An antibody Fv against PTS sorbose transporter subunit IIC

The starting design was an antibody Fv, a paired heavy-chain and light-chain variable domain, set against PTS sorbose transporter subunit IIC from Bacillaceae. The target sequence may represent only one domain of that protein. All structures and binding outcomes described here were computed rather than measured.

Target sequence: MKVQVLKPVFAETASQLVNTASRFPETILLRKEHWVVDAKSLLGVLALSLQPGQTLEITVENGELEGIKEAFLSLDLFKKA

Starting design: VH: QVQLVQSGAEVKKPGSSVKVSCKASGGSFRNLSFSWVRQAPGQGLEWMGWIVVKYGVTNYAQKFQGRVIITADESSNTAYMELNSLKSEDTAVYYCAKERQNTIGGVLIYRFSALDIWGQGTMVTVSS VL: DIVLTQTPLSLPVSLGDQASISCRSSQSLVDGNFGNQLHWYLQKPGQSPKLLIYKASNRASGVPDRFSGSGSGTDFTLKISRVEAEDLGVYFCSQGSASKPRTFGAGTKLELK

Computed backbone of the complex, before any changes:
Amino acid sequence: MKVQVLKPVFAETASQLVNTASRFPETILLRKEHWVVDAKSLLGVLALSLQPGQTLEITVENGELEGIKEAFLSLDLFKKA
Amino acid sequence: QVQLVQSGAEVKKPGSSVKVSCKASGGSFRNLSFSWVRQAPGQGLEWMGWIVVKYGVTNYAQKFQGRVIITADESSNTAYMELNSLKSEDTAVYYCAKERQNTIGGVLIYRFSALDIWGQGTMVTVSS
Amino acid sequence: DIVLTQTPLSLPVSLGDQASISCRSSQSLVDGNFGNQLHWYLQKPGQSPKLLIYKASNRASGVPDRFSGSGSGTDFTLKISRVEAEDLGVYFCSQGSASKPRTFGAGTKLELK
Repeated sequence: MKVQVLKPVFAETASQLVNTASRFPETILLRKEHWVVDAKSLLGVLALSLQPGQTLEITVENGELEGIKEAFLSLDLFKKA
Repeated sequence: QVQLVQSGAEVKKPGSSVKVSCKASGGSFRNLSFSWVRQAPGQGLEWMGWIVVKYGVTNYAQKFQGRVIITADESSNTAYMELNSLKSEDTAVYYCAKERQNTIGGVLIYRFSALDIWGQGTMVTVSS
Repeated sequence: DIVLTQTPLSLPVSLGDQASISCRSSQSLVDGNFGNQLHWYLQKPGQSPKLLIYKASNRASGVPDRFSGSGSGTDFTLKISRVEAEDLGVYFCSQGSASKPRTFGAGTKLELK
């Protein structure tokens, strides 16, 4: 799923993203071109330094994206791109 | 120290496929990322694609999209590059090269970096 | 795509000379906290490329201190303070920006006069 970032993802918003990803047993990846981060890794998410207007791809390695997609969109951090 | 050993030279006919292997030793294969780079005789270097072994994530140069498949097999510690629908212009030495690892706070960061270890190269000749 | 322009394409030298190779990028290579994503490789005759300098100015392991890299943003330089016979070959600059395909300069052949 490709999304556009709506708000800076740092500190508390980064924690909210990681907590949401951690609700699911699946491996969830945040991909910014040639940079791949595990959505459950707080240090990894912080390192991405996501800013409003940036495009991000959210993928699932071993499961269905649809339930995870709804959870991530409900954070009000992303919109479909 | 990581070492990369590639499969031997190949001679192919136009329209066929080649699959080059890149066996890694001296490290944790799962934590590696590789780029594949080719060099036509007397020419410069051309990036083909990249893989993050842990997640099986790949990205390909637009020129090779649809013709190249990059894979990794953790059971044999081997990365592979397959190039389909070969043309005479594909005659080149093909290299696998390891991405230099980065960490933040002890956590591995999987992204493009310098190519710090290269295989010895595999000559692929495409001729009729 | 990010274009890297190397100059000169051929650099004839005598042993002991200082050598200087330029790499100019069509876009800034500063990549956030990861710095300048400009790297230098040496390919000796009949060999695979070997990393010399990463992130513009950091020498790779085992690279002699006569090699130095400098520059930032779009303009980068590799210098060899005193050329030795083992330094002959083709030098490539390369960029590894996370947001663009990896590209290489055309190469600079360092050769004896």

Residues are numbered sequentially along each chain, not by an antibody convention. The Fv sat over a loop of the target containing His34 and the strand that continues through Trp35 and Val36. Heavy-chain CDR-H2 lay against target Thr27, Leu29, Arg31, His34 and Val36. Heavy-chain CDR-H3 formed backbone hydrogen bonds with His34 and Val36 and packed against His34 and Trp35. Light-chain CDR-L3 also reached both of these residues, while light-chain Phe34, in CDR-L1, rested on target Trp35.

Each design below made a replacement in the reference, meaning the best design up to that point, and was compared with it.

1. Light-chain S97L replaced a CDR-L3 serine that only grazed target His34. Per the model, binding moved neither up nor down, and the starting design remained the reference. Leucine made equally marginal contact with His34. The position probably lay too far toward the edge of the interface for added hydrophobic bulk to find a partner.

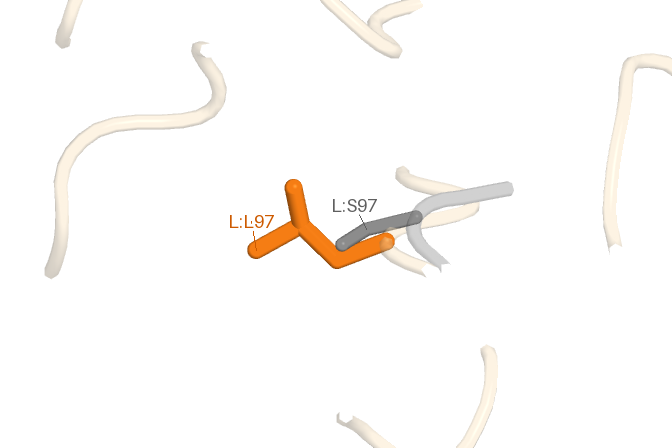
Light-chain S97L, with no target residue near enough to be drawn; in the close-ups the old side chain is gray, the new one orange and target residues blue. The close-ups each come from a single predicted structure, whose polar contacts are dashed; the discussion ignores those that don't recur across predictions.

2. Heavy-chain W50L replaced the CDR-H2 tryptophan that packed against target His34. The replacement greatly weakened predicted affinity and was dropped. The complex could not be modelled with confidence, so no contacts could be assigned to the leucine. A broad, flat indole suits packing against a histidine ring, and a smaller, branched side chain probably could not supply that surface.

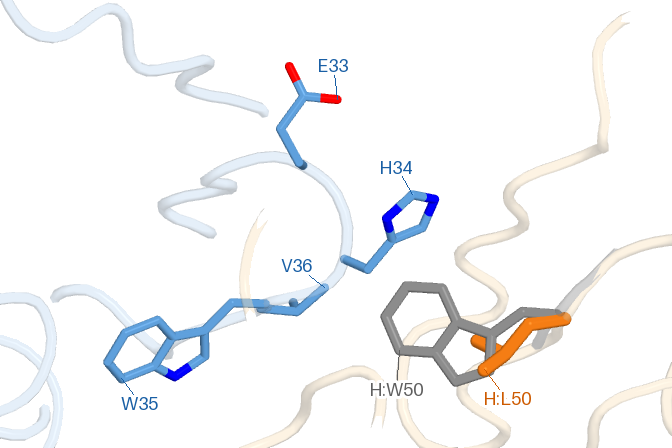
Heavy-chain W50L, laid onto the earlier design's pose, with target Glu33, His34, Trp35 and Val36.

3. Heavy-chain I109V shortened a CDR-H3 isoleucine that lay against target Trp35. Following this replacement, the complex showed severely impaired binding in the model, and Ile109 was kept. No reliable binding position emerged. Valine is only one carbon smaller, which suggests that the fit beside Trp35 depended on the full reach of isoleucine, although there were no trustworthy contacts to confirm this.

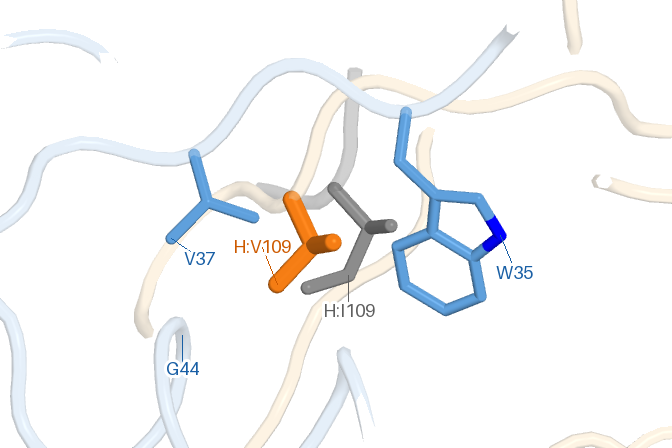
Heavy-chain I109V with target Trp35, Val37 and Gly44.

4. Light-chain K100S replaced a CDR-L3 lysine whose backbone was hydrogen-bonded to target His34. In terms of predicted binding, it was an improvement, and this design became the reference. Serine kept the same bond, so the contacts did not explain the gain. Possibly a long, flexible, charged side chain was a burden at a position where the backbone did the work.

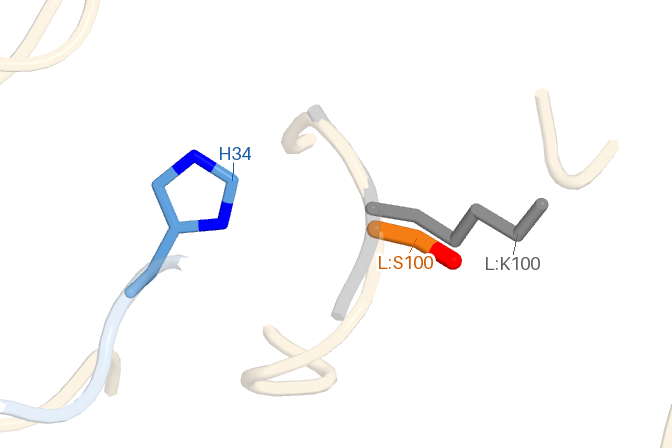
Light-chain K100S with target His34.

5. Heavy-chain N59S replaced a CDR-H2 asparagine that both hydrogen-bonded to target His34 and packed against it. Computed binding moved upward, and Ser59 was carried forward alongside light-chain Ser100. The serine retained a hydrogen bond to His34 but gave up the packing. A short hydroxyl side chain may have satisfied the histidine with less crowding than the amide did.

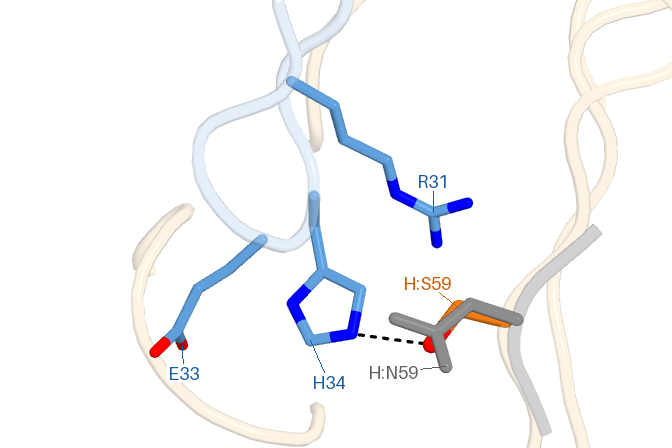
Heavy-chain N59S with target Arg31, Glu33 and His34.

6. Heavy-chain V52M lengthened a CDR-H2 residue that made only glancing contact with target Val36. Predicted affinity fell sharply, and the reference stood. The model found no dependable arrangement for the complex. Methionine may have been too long for the space, or valine may have helped to shape its own loop; either way, sparse contact with the target did not mean that the position was free to vary.

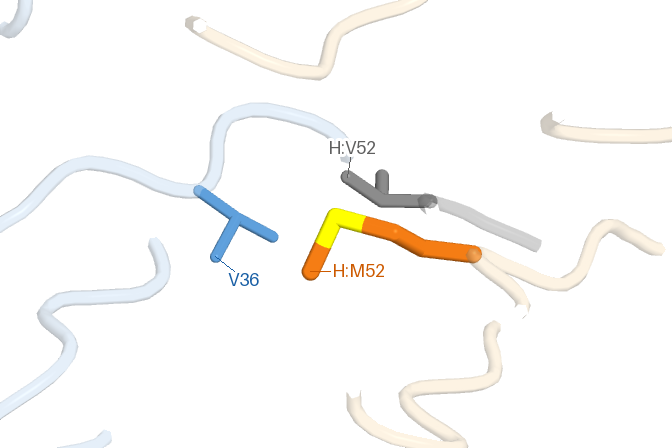
Heavy-chain V52M with target Val36.

7. Light-chain A98Y put an aromatic ring in place of a CDR-L3 alanine whose backbone formed hydrogen bonds with target His34. The resulting complex showed improved binding in the model and became the new reference. Tyrosine preserved those bonds and also packed against target Lys32 and Trp35. Its ring suits both the hydrocarbon stem of a lysine and a neighbouring indole, and the gain probably came from covering this surface while leaving the backbone anchor intact.

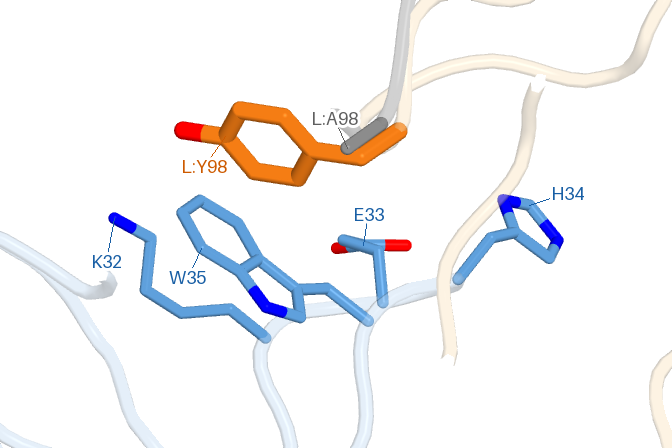
Light-chain A98Y with target Lys32, Glu33, His34 and Trp35.

8. Heavy-chain Y110R replaced a CDR-H3 tyrosine that was hydrogen-bonded, backbone to backbone, with target Val36. For predicted binding this was a long step backward, and it was not retained. The placement of the Fv became uncertain. Arginine can make the same backbone bond in principle, so the earlier contact alone did not account for the loss. The tyrosine ring may have held CDR-H3 in the shape needed to pair with the target strand.

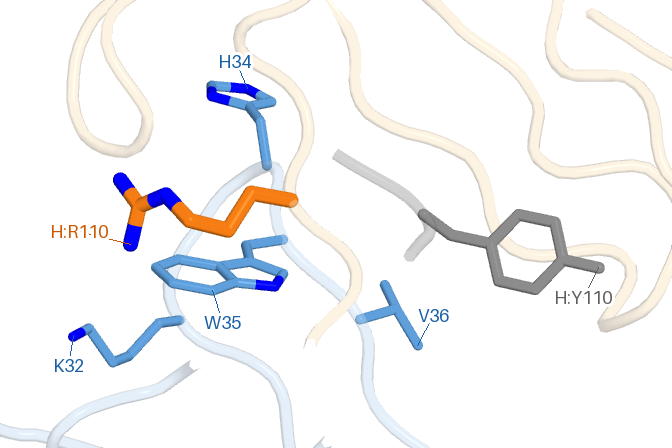
Heavy-chain Y110R, laid onto the earlier design's pose, with target Lys32, His34, Trp35 and Val36.

9. Heavy-chain F112T replaced a CDR-H3 phenylalanine that packed against target His34 and shared a backbone hydrogen bond with it. Per the model, binding moved steeply downward, and Phe112 stayed. Threonine kept both kinds of contact, but light-chain Tyr98 and Ser100 each lost a backbone hydrogen bond to His34, although the backbone-to-backbone bond from Tyr98 survived. The phenyl ring therefore seemed to help position the histidine for the light chain, something a small polar residue did less well.

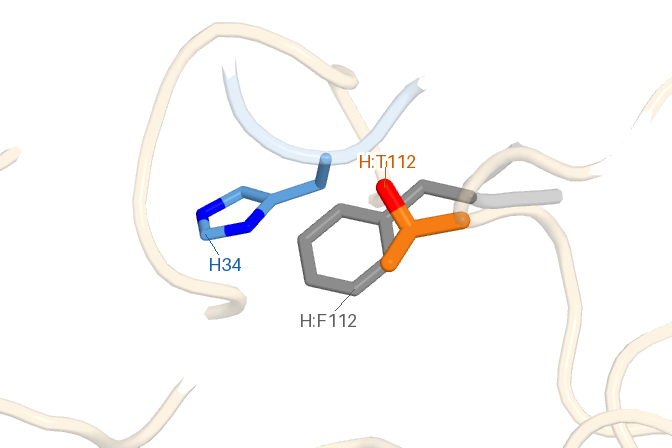
Heavy-chain F112T with target His34.

10. Heavy-chain F112E brought a negative charge to the same position, where phenylalanine lay against target His34. This weakened predicted affinity drastically, leaving the reference unchanged. No convincing model of the bound state was obtained. Glutamate can pair with histidine in other settings, but here it probably sacrificed nonpolar packing and placed a carboxylate where shedding water was costly.

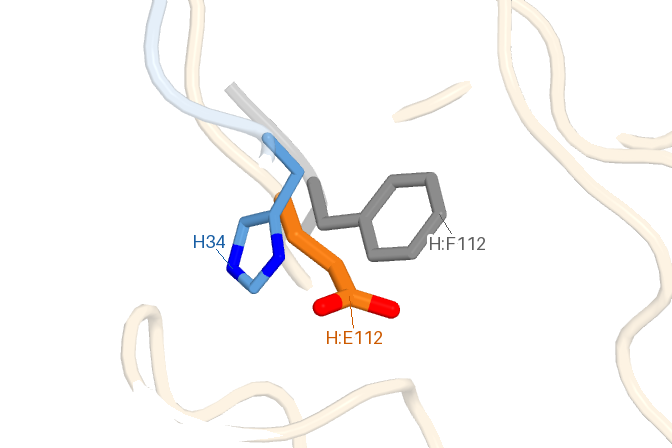
Heavy-chain F112E with target His34.

11. Heavy-chain F112Y added a hydroxyl to the ring that packed on target His34. Following the replacement, modelled binding was heavily impaired, and the design was set aside. Its orientation on the target could not be established. Aromatic character alone was evidently insufficient, perhaps because the site had neither room nor a hydrogen-bonding partner for the extra oxygen.

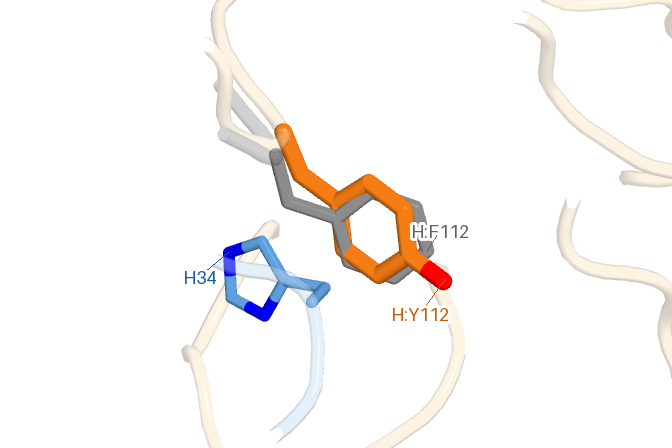
Heavy-chain F112Y with target His34.

12. Heavy-chain R111F replaced a CDR-H3 arginine that packed against target Trp35. In terms of computed binding, it was a major setback, and Arg111 was retained. The prediction did not settle on a credible complex. Arginine can lay its flat, positively charged guanidinium group over an indole in a cation–π interaction. If it did so here, a neutral ring would have been a poor substitute.

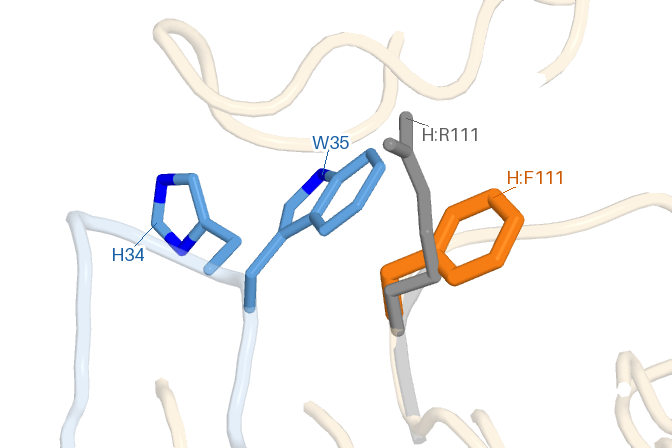
Heavy-chain R111F with target His34 and Trp35.

13. Heavy-chain Y55W enlarged a CDR-H2 aromatic residue that rested on target Thr27, Leu29 and Val36. Predicted binding moved upward, and this design took over as the reference. Tryptophan kept the packing against Leu29 and Val36 and exchanged contact with Thr27 for contact with Asp38. The larger ring system probably gave better cover to the hydrophobic patch formed by the leucine and valine on the target's strands.

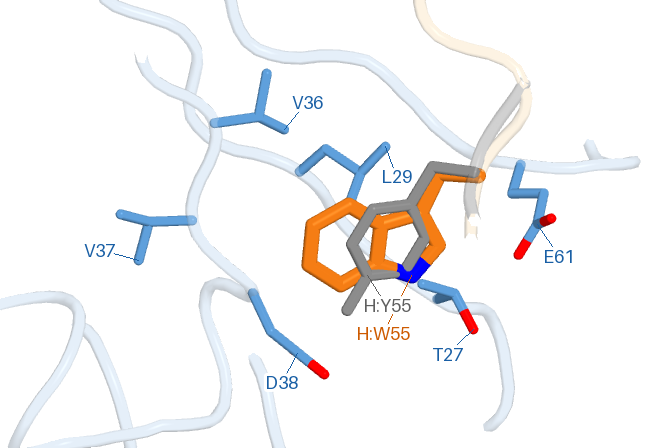
Heavy-chain Y55W with target Thr27, Leu29, Val36, Val37, Asp38 and Glu61.

14. Heavy-chain F112L exchanged the ring beside target His34 for a nonpolar, aliphatic side chain. It weakened predicted affinity and was not adopted, though the loss was less severe than with the other replacements at this position. Leucine kept the packing and backbone bond with His34. Elsewhere, heavy-chain Val52 came to pack on target Val36 and heavy-chain Ser59 gained a hydrogen bond to target Arg31, while light-chain Tyr98 lost one of its backbone bonds to His34. Taken together, the variants suggested that this site preferred a wholly nonpolar side chain, ideally with the shape of phenylalanine.

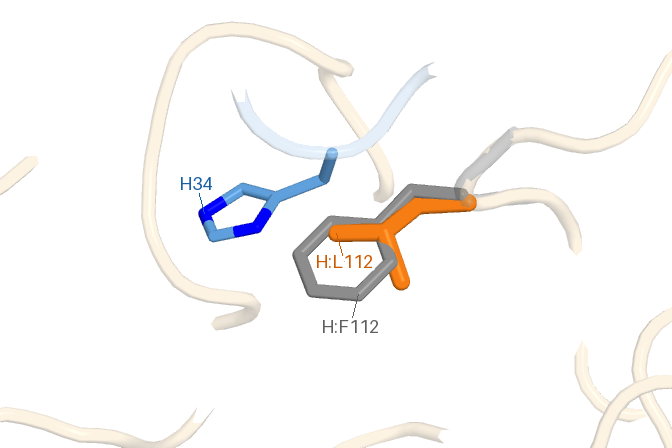
Heavy-chain F112L with target His34.

15. Heavy-chain R111I placed a branched hydrophobic residue where arginine met target Trp35. The modelled complex showed greatly impaired binding, so the reference was kept. Isoleucine still packed on Trp35, and new contacts appeared: heavy-chain Ile104 packed on target Ala47, and light-chain Asn33 hydrogen-bonded to target Ser49 and the backbone of Ala47. These did not compensate. Since phenylalanine had also fared poorly, the charge or length of arginine probably mattered more than hydrophobic contact alone.

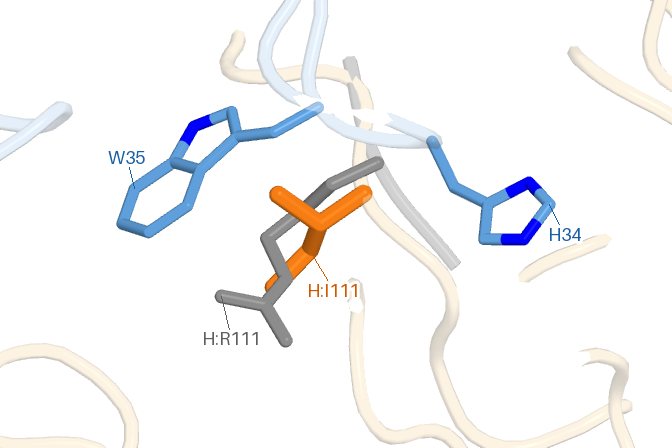
Heavy-chain R111I with target His34 and Trp35.

The best design overall was the one reached in design 13, carrying heavy-chain N59S/Y55W and light-chain K100S/A98Y. It was predicted to bind far better than the starting design, and its interface was modelled with confidence. That interface also included heavy-chain Val107 packed against Leu43 in a helix of the target.

Final design: VH: QVQLVQSGAEVKKPGSSVKVSCKASGGSFRNLSFSWVRQAPGQGLEWMGWIVVKWGVTSYAQKFQGRVIITADESSNTAYMELNSLKSEDTAVYYCAKERQNTIGGVLIYRFSALDIWGQGTMVTVSS VL: DIVLTQTPLSLPVSLGDQASISCRSSQSLVDGNFGNQLHWYLQKPGQSPKLLIYKASNRASGVPDRFSGSGSGTDFTLKISRVEAEDLGVYFCSQGSYSSPRTFGAGTKLELK

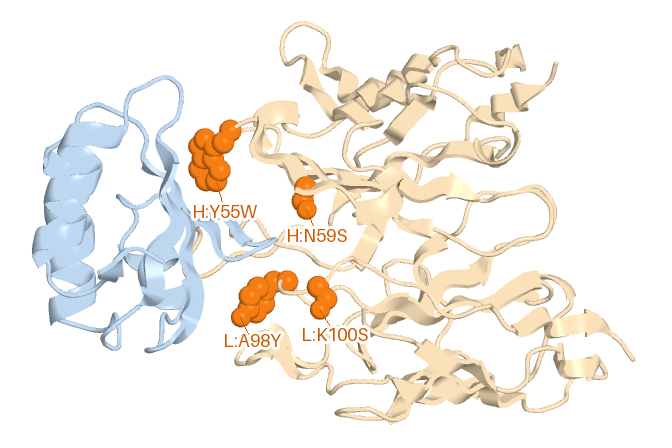
The whole final complex, with the target pale blue, the binder pale orange and the side chains that differ from the start shown as orange spheres.

The predictions favored a binder centred on target His34, Trp35 and Val36. Around His34, they favored tryptophan at heavy-chain 50, phenylalanine at heavy-chain 112 and serines at heavy-chain 59 and light-chain 100, with the backbone hydrogen bonds from CDR-H3 and CDR-L3 intact. Beside Trp35, they favored isoleucine at heavy-chain 109, arginine at heavy-chain 111 and a tyrosine at light-chain 98 that also reached target Lys32. Near Val36, they favored a large aromatic residue at heavy-chain 55 extending over target Leu29, together with the original heavy-chain Val52 and Tyr110.

The predictions argued against shrinking heavy-chain 50 or 109, lengthening heavy-chain 52, introducing a charge at heavy-chain 110, making heavy-chain 112 polar or aliphatic, and trading heavy-chain Arg111 for a hydrophobic residue. Every CDR-H3 replacement tested lowered predicted binding, even the conservative ones. The predicted gains came from CDR-H2 and CDR-L3, through smaller polar side chains beside His34 and larger aromatic ones over the neighbouring strands.